Designing a Minibinder for a DUF1508 Protein

Our target is a DUF1508 domain-containing protein from Conchiformibius steedae, and the sequence here may be just one domain of it. Every structure and binding verdict we discuss comes from computation, not measurement.

The target sequence is: MNMQRFSLCAADGTHLGFLVTDAPTRGVAETGVCAFKAAETAEDAHAAAHARLAWLAQHAQSWQWSGDAVRVCDAAGDTVAQVRGGYLHSGGFDFILNDLTGVL

The starting binder, 67 residues long, is: MERVLKSTRFKRTNSNGEEADVEKAIVEVNGKERLRFRIVFIREGKPIIVRFESEEEYKETLNPFSQ

The site spans several target strands and their neighboring loops. It offers nonpolar side chains such as F18, V33, L100, V103 and L104, along with polar or charged ones such as R5, K37, E40, N98 and D99. All substitutions are in the binder, and each mutant is built on and compared with the best design so far, which we call the template.

F41, on the binder's third strand, rests against target L100. Would F41K tighten or loosen the grip? Tighten it greatly, the prediction says, and this becomes the template. The lysine only grazes target N98 and D99, but its neighbors adjust: binder I39 takes over L100, F37 reaches target L104 and S15 settles against target T101. Some contacts go, including binder R43's hydrogen bond to N98. A flexible positive side chain plausibly suits the polar, acidic surroundings better than a ring.

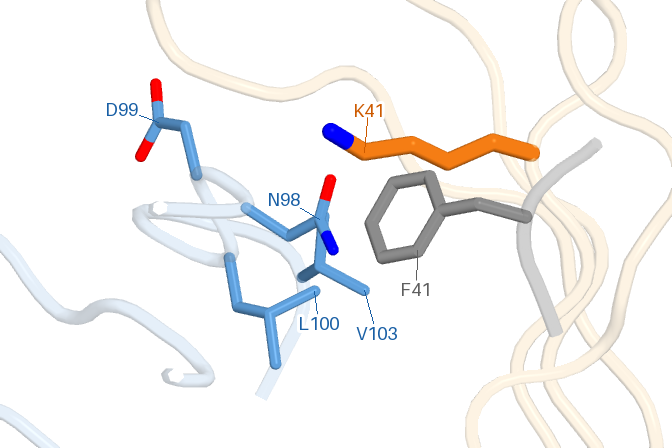
F41K near target N98, D99, L100 and V103, with the old side chain gray, the new one orange and target residues blue. In every panel, a dashed line is a polar contact in that particular model; the text counts only contacts that most of the models share.

N14, on the first strand, lies against target D99 and hydrogen-bonds to its backbone. How does N14K bind compared with the template? More weakly, by prediction. The lysine lies against target V103 instead, as does binder A20. The short amide's backbone bond is probably worth more than a positive charge here.

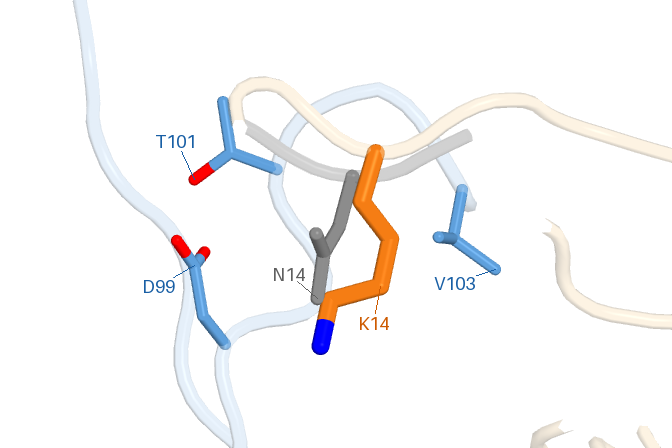
N14K beside target D99, T101 and V103.

I39, on the third strand, touches target L100 and L104, while F65, in the final loop, covers target M3, V33, C34 and A35. What does I39L/F65M do to affinity? It sharply reduces the predicted affinity, and no dependable binding arrangement emerges. Both replacements are hydrophobic, so shape may matter, though we cannot tell at which position.

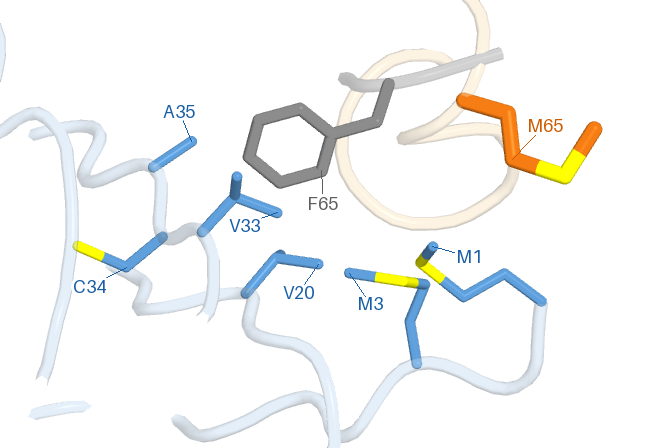
F65M overlaid on the template's pose, near target M3, V20, V33, C34 and A35.

F52, on the fourth strand, meets target F18, and Y58, in the helix, meets target L104. Is F52L/Y58E worth making? Probably not; binding is predicted to fall steeply. Neither new residue stays in touch with the target, and although binder F65 gains target V20, N63 loses its hydrogen bond to target R5. Smaller side chains, one of them charged, probably leave this nonpolar patch poorly covered.

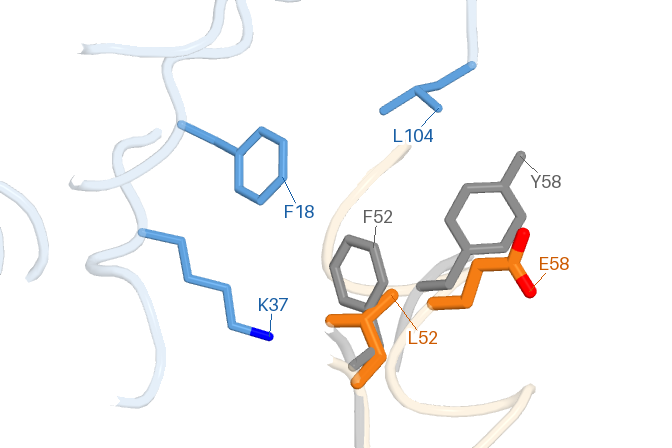
F52L/Y58E with target F18, K37 and L104.

I48, on the fourth strand, leans on target H15 and N98, and loop residue N63 hydrogen-bonds to target R5. Would I48D/N63S strengthen the hold or weaken it? Weaken it severely, in the model, leaving the binder's placement uncertain. Aspartate puts a charge where a hydrocarbon sat, and serine may be too short to reach R5; either could be responsible.

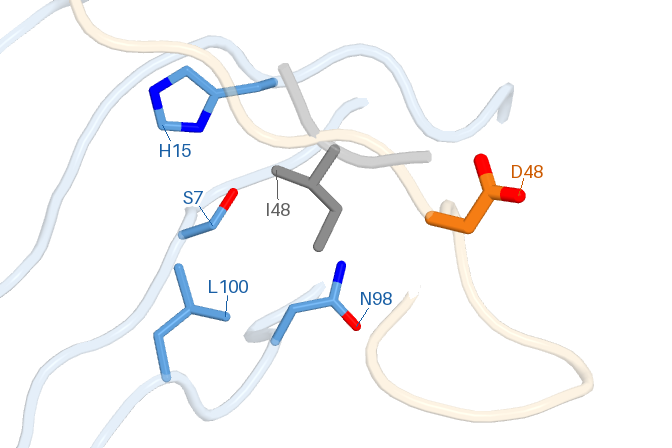
I48D overlaid on the template's pose, near target S7, H15, N98 and L100.

Loop residue E53 sits against target E40 despite their like charges, and Y58 touches target L104. How does E53P/Y58L compare? It is predicted to bind far more weakly, with no convincing docked structure. Proline may distort the turn into the helix, or leucine may fail to replace the ring.

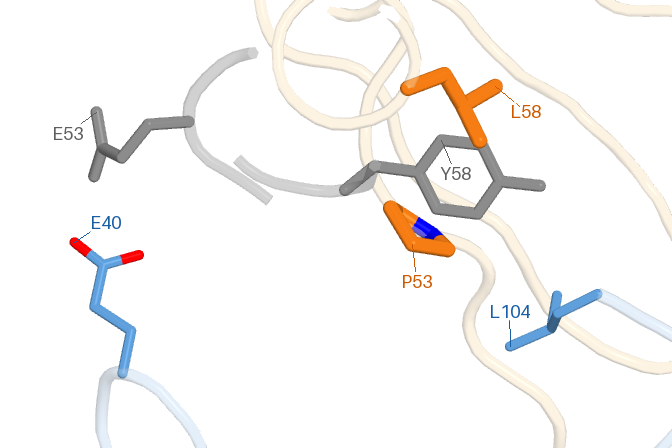
E53P/Y58L overlaid on the template's pose, with target E40 and L104.

N14 holds the backbone of target D99, and the helix's E57 forms a salt bridge with target K37. L62, also helical, touches target R5, F18 and L104 and bonds to R5 through its backbone. What happens to affinity with N14H/E57A/L62T? The computed affinity drops heavily, and the complex is no longer well defined. Alanine cannot form the salt bridge and threonine offers less nonpolar surface, but the three effects are inseparable.

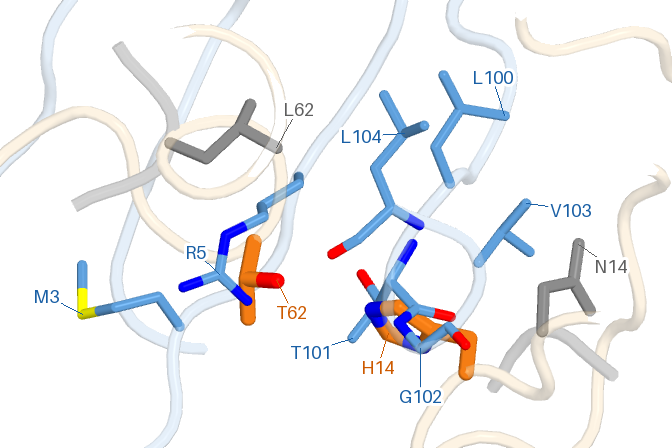
N14H/L62T overlaid on the template's pose, near target M3, R5 and L100 through L104.

On the fourth strand, V50 contacts target H15 and F18, and F52 also contacts F18. Should we make V50P/F52L? Probably not; a large loss of binding is expected, and the model cannot place the binder reliably. Proline lacks the backbone NH used in strand pairing, so it may disrupt the sheet, while leucine again removes a ring beside F18.

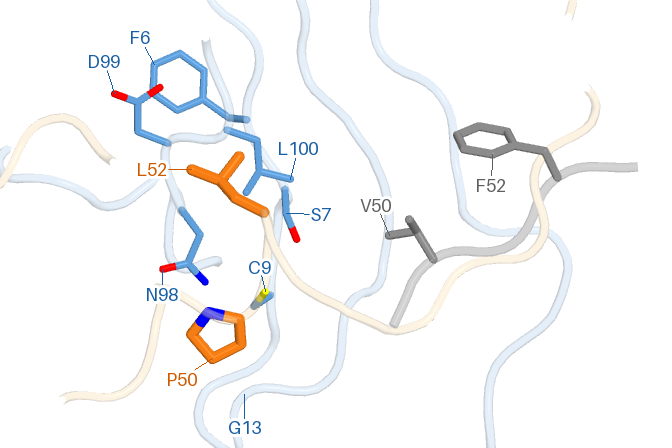
V50P/F52L overlaid on the template's pose, near target S7, C9, G13, N98 and L100.

Recall that I48 touches target H15 and N98, L62 touches target R5, F18 and L104, and F65 covers the patch around target V33. Would I48Y/L62V/F65Y tighten the grip or loosen it? Loosen it a great deal, according to the prediction. Yet Y48 additionally reaches target S7 and C9, and Y65 hydrogen-bonds to the backbone of target C34 and A35. Meanwhile V62 loses F18, and binder E57 gives up its bridge to target K37 and sits near the like-charged target E40. Those losses may outweigh the gains.

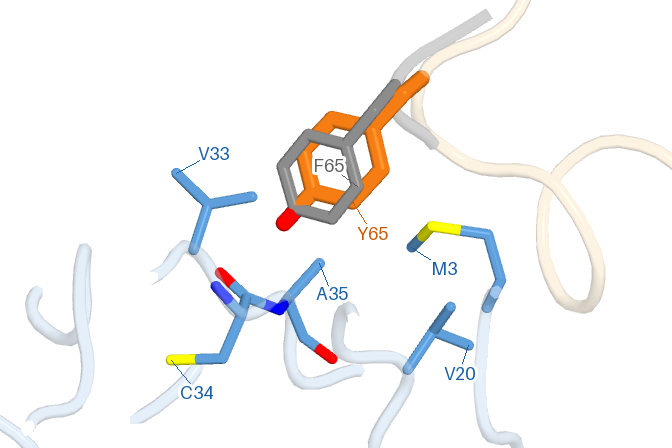
F65Y with target M3, V20, V33, C34 and A35.

R12, on the first strand, lies against target V103, and L62 and F65 sit as just described. How does R12L/L62Q/F65Y bind relative to the template? Much more weakly, we predict, with no trustworthy pose. Polar glutamine may sit badly against target F18 and L104, but this is also a second failing mutant with Y65, so the cause stays open.

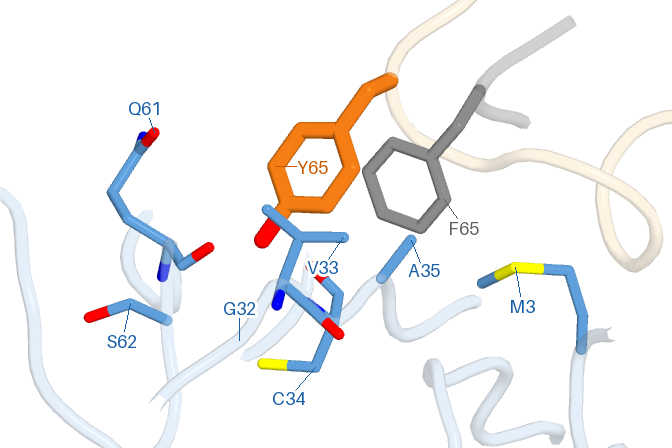
F65Y overlaid on the template's pose, near target M3, V33, C34, A35 and Q61.

Loop residue N16 only brushes target D99, and V50 contacts target H15 and F18. What does N16R/V50I do to affinity? It raises the predicted affinity, and we adopt it as the template. R16 now rests on D99, and I50 keeps valine's partners. A positive charge beside aspartate and a slightly fuller branched side chain are both plausible benefits, but neither is tested alone.

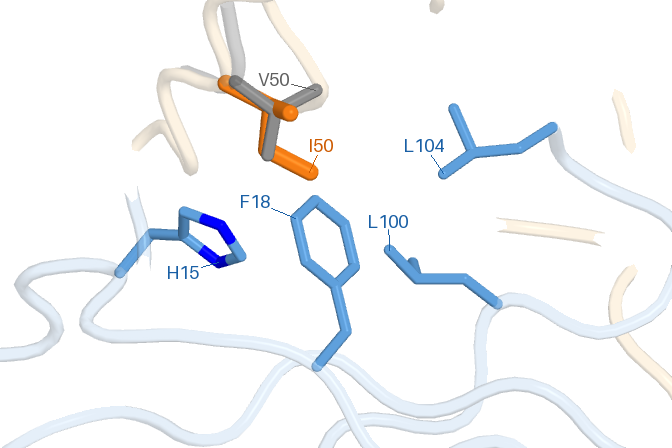
V50I with target H15, F18, L100 and L104.

E53 still sits against the like-charged target E40. Is reversing its charge with E53K worthwhile? Probably not; predicted binding falls a long way, and the binder finds no settled position. Charge pairing suggests the opposite, and the contacts do not explain the result. The glutamate may help the binder's own structure.

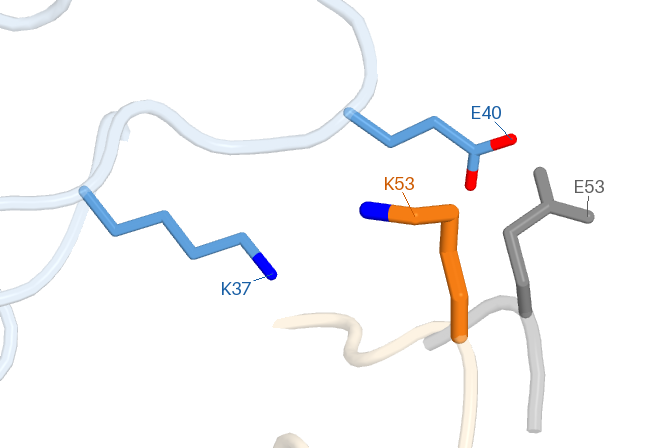
E53K overlaid on the template's pose, with target K37 and E40.

In this template, K41 hydrogen-bonds to target N98. Would going back with K41F tighten or loosen the grip? Loosen it greatly, says the model. The ring returns to target L100 and binder F52 regains target L104, but the N98 bond disappears, as do the links from binder E57 and T61 to target K37. Position 41 seems to influence how the whole binder sits.

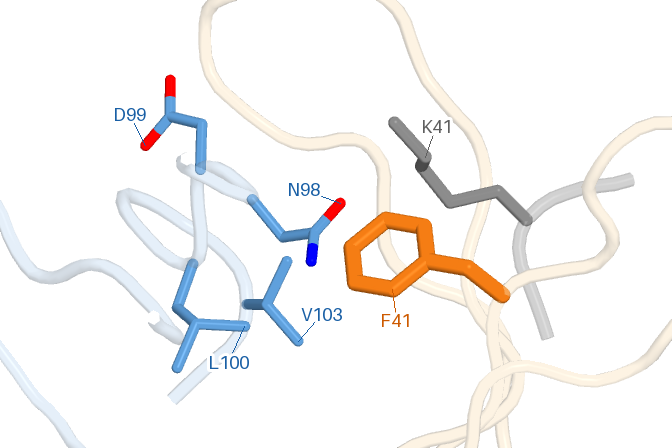
K41F with target N98, D99, L100 and V103.

F37, on the third strand, touches target L104. How does F37M compare with the template? Its predicted binding is far weaker. Methionine still reaches L104, but binder I39 no longer does. That small contact change hardly explains so large a loss; perhaps the rigid ring organizes its neighbors.

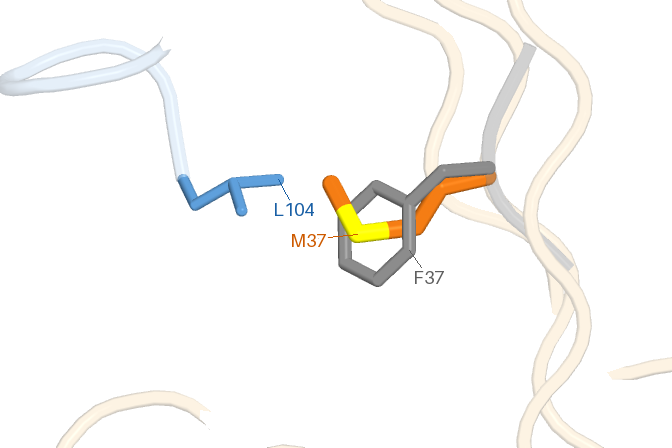
F37M beside target L104.

I50 rests on target H15 and F18. What does enlarging it with I50F do to affinity? It reduces the computed affinity. The ring keeps both partners and adds target L100 and L104, and binder K46 gains a hydrogen bond to the backbone of target D12, while E53 comes away from target E40. The extra bulk may shift the fit, so added contacts need not help.

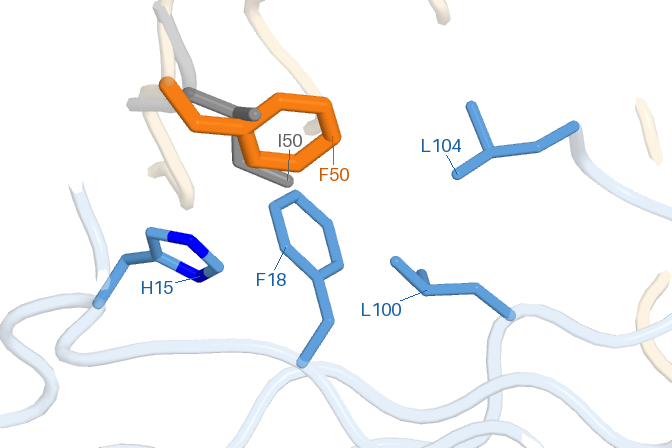
I50F with target H15, F18, L100 and L104.

E53 neighbors target E40, and E57 both rests on target K37 and forms a salt bridge with it. Is E53K/E57D worth a try? Probably not; binding is expected to drop sharply, with no clear docking arrangement. E53K does the same alone, so this tells us little about aspartate.

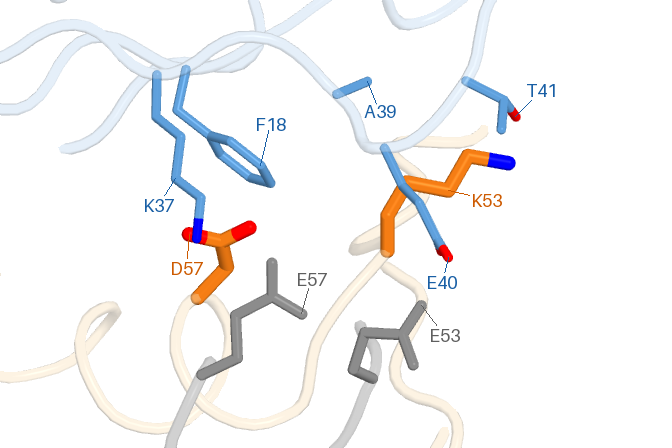
E53K/E57D overlaid on the template's pose, near target F18, K37, A39, E40 and T41.

Loop residue E44 has no lasting target contact, P47 on the fourth strand skims target G13, and E57 pairs with target K37. Would E44S/P47E/E57D firm up the hold or relax it? Firm it up, by prediction, giving us a new template. S44 and E47 engage the target no more than their predecessors, D57 keeps the salt bridge, and binder I48 loses target H15. The contacts do not explain the gain. Removing a strand proline might steady the sheet, but no substitution can claim the credit.

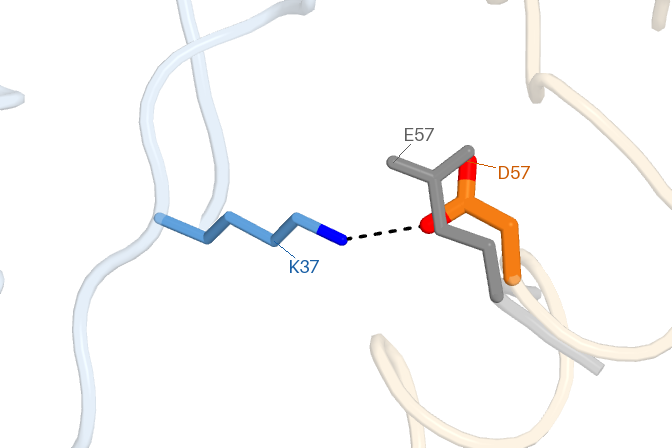
E57D beside target K37.

T13, on the first strand, makes only glancing contact with target T101, G102 and V103. How does T13W bind by comparison? Far more weakly, in the prediction, and without a credible pose. Tryptophan may be too bulky beside this target loop, or may disturb the binder's strand.

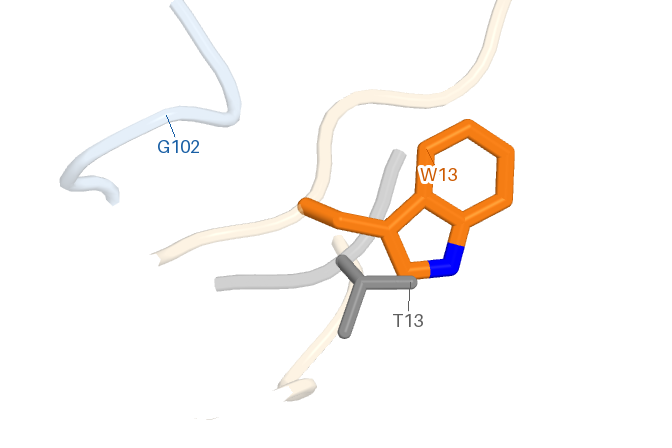
T13W overlaid on the template's pose, beside target G102.

I48 touches target N98, E53 touches target E40, and F65 covers target M3, V33, C34 and A35. What does I48M/E53Q/F65L do to affinity? It greatly reduces the predicted affinity, and the binder docks differently. M48 just skims N98, Q53 moves to target T14 and T41, and L65 meets target M3, Q4, R5 and V20. Losing the ring may release an anchor, though the other substitutions could also drive the move.

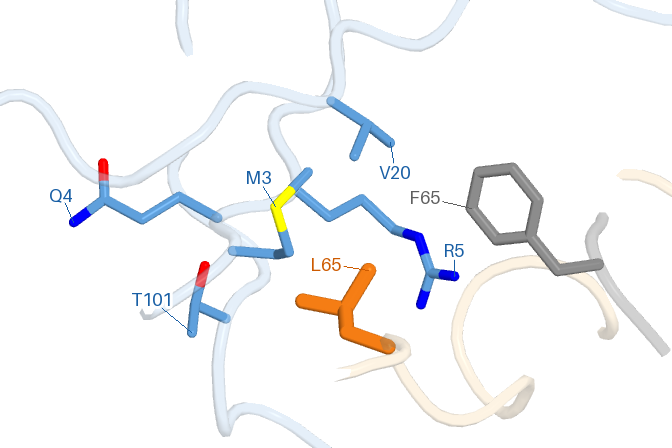
F65L with the old binder overlaid on the new pose, near target M3, Q4, R5, V20 and T101.

The best design overall carries N16R/F41K/E44S/P47E/V50I/E57D. It is predicted to bind far better than the starting binder, with a confidently modelled interface.

Its sequence is: MERVLKSTRFKRTNSRGEEADVEKAIVEVNGKERLRFRIVKIRSGKEIIIRFESEEDYKETLNPFSQ

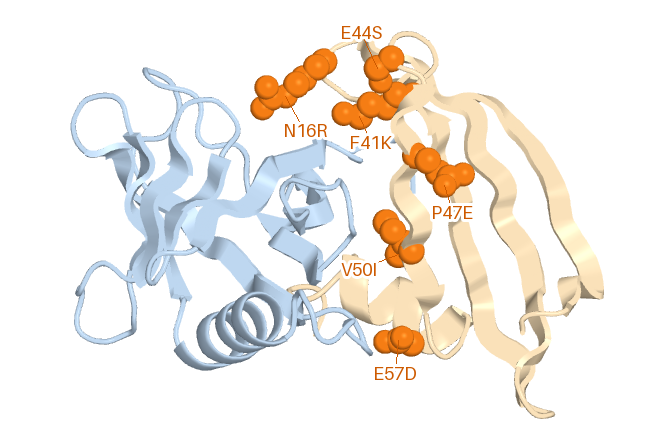
The final complex, with the target pale blue, the binder pale orange and side chains that differ from the start shown as orange spheres.

So what does this target want? The predictions favor a nonpolar center, with binder F37, I39, I50, F52, Y58 and L62 covering target F18, L100 and L104, and binder P64 and F65 covering the patch around target A35. The evidence for a ring at 37 is direct, whereas the rings at 52, 58 and 65 are supported only by combined mutants. Position 50 does better with a branched aliphatic side chain than with phenylalanine.

Around that center, the predictions favor polar partners. The clearest is lysine at binder position 41, beside target N98. Binder N14, S15 and R16 gather at target D99, an acid at 57 pairs with target K37, and N63 and the backbone of L62 hold target R5.

They argue against phenylalanine at 41, tryptophan at 13, lysine at 14 or 53 and, less certainly, proline within the fourth strand. On this surface, neither an extra contact nor an apparently complementary charge guarantees a predicted gain.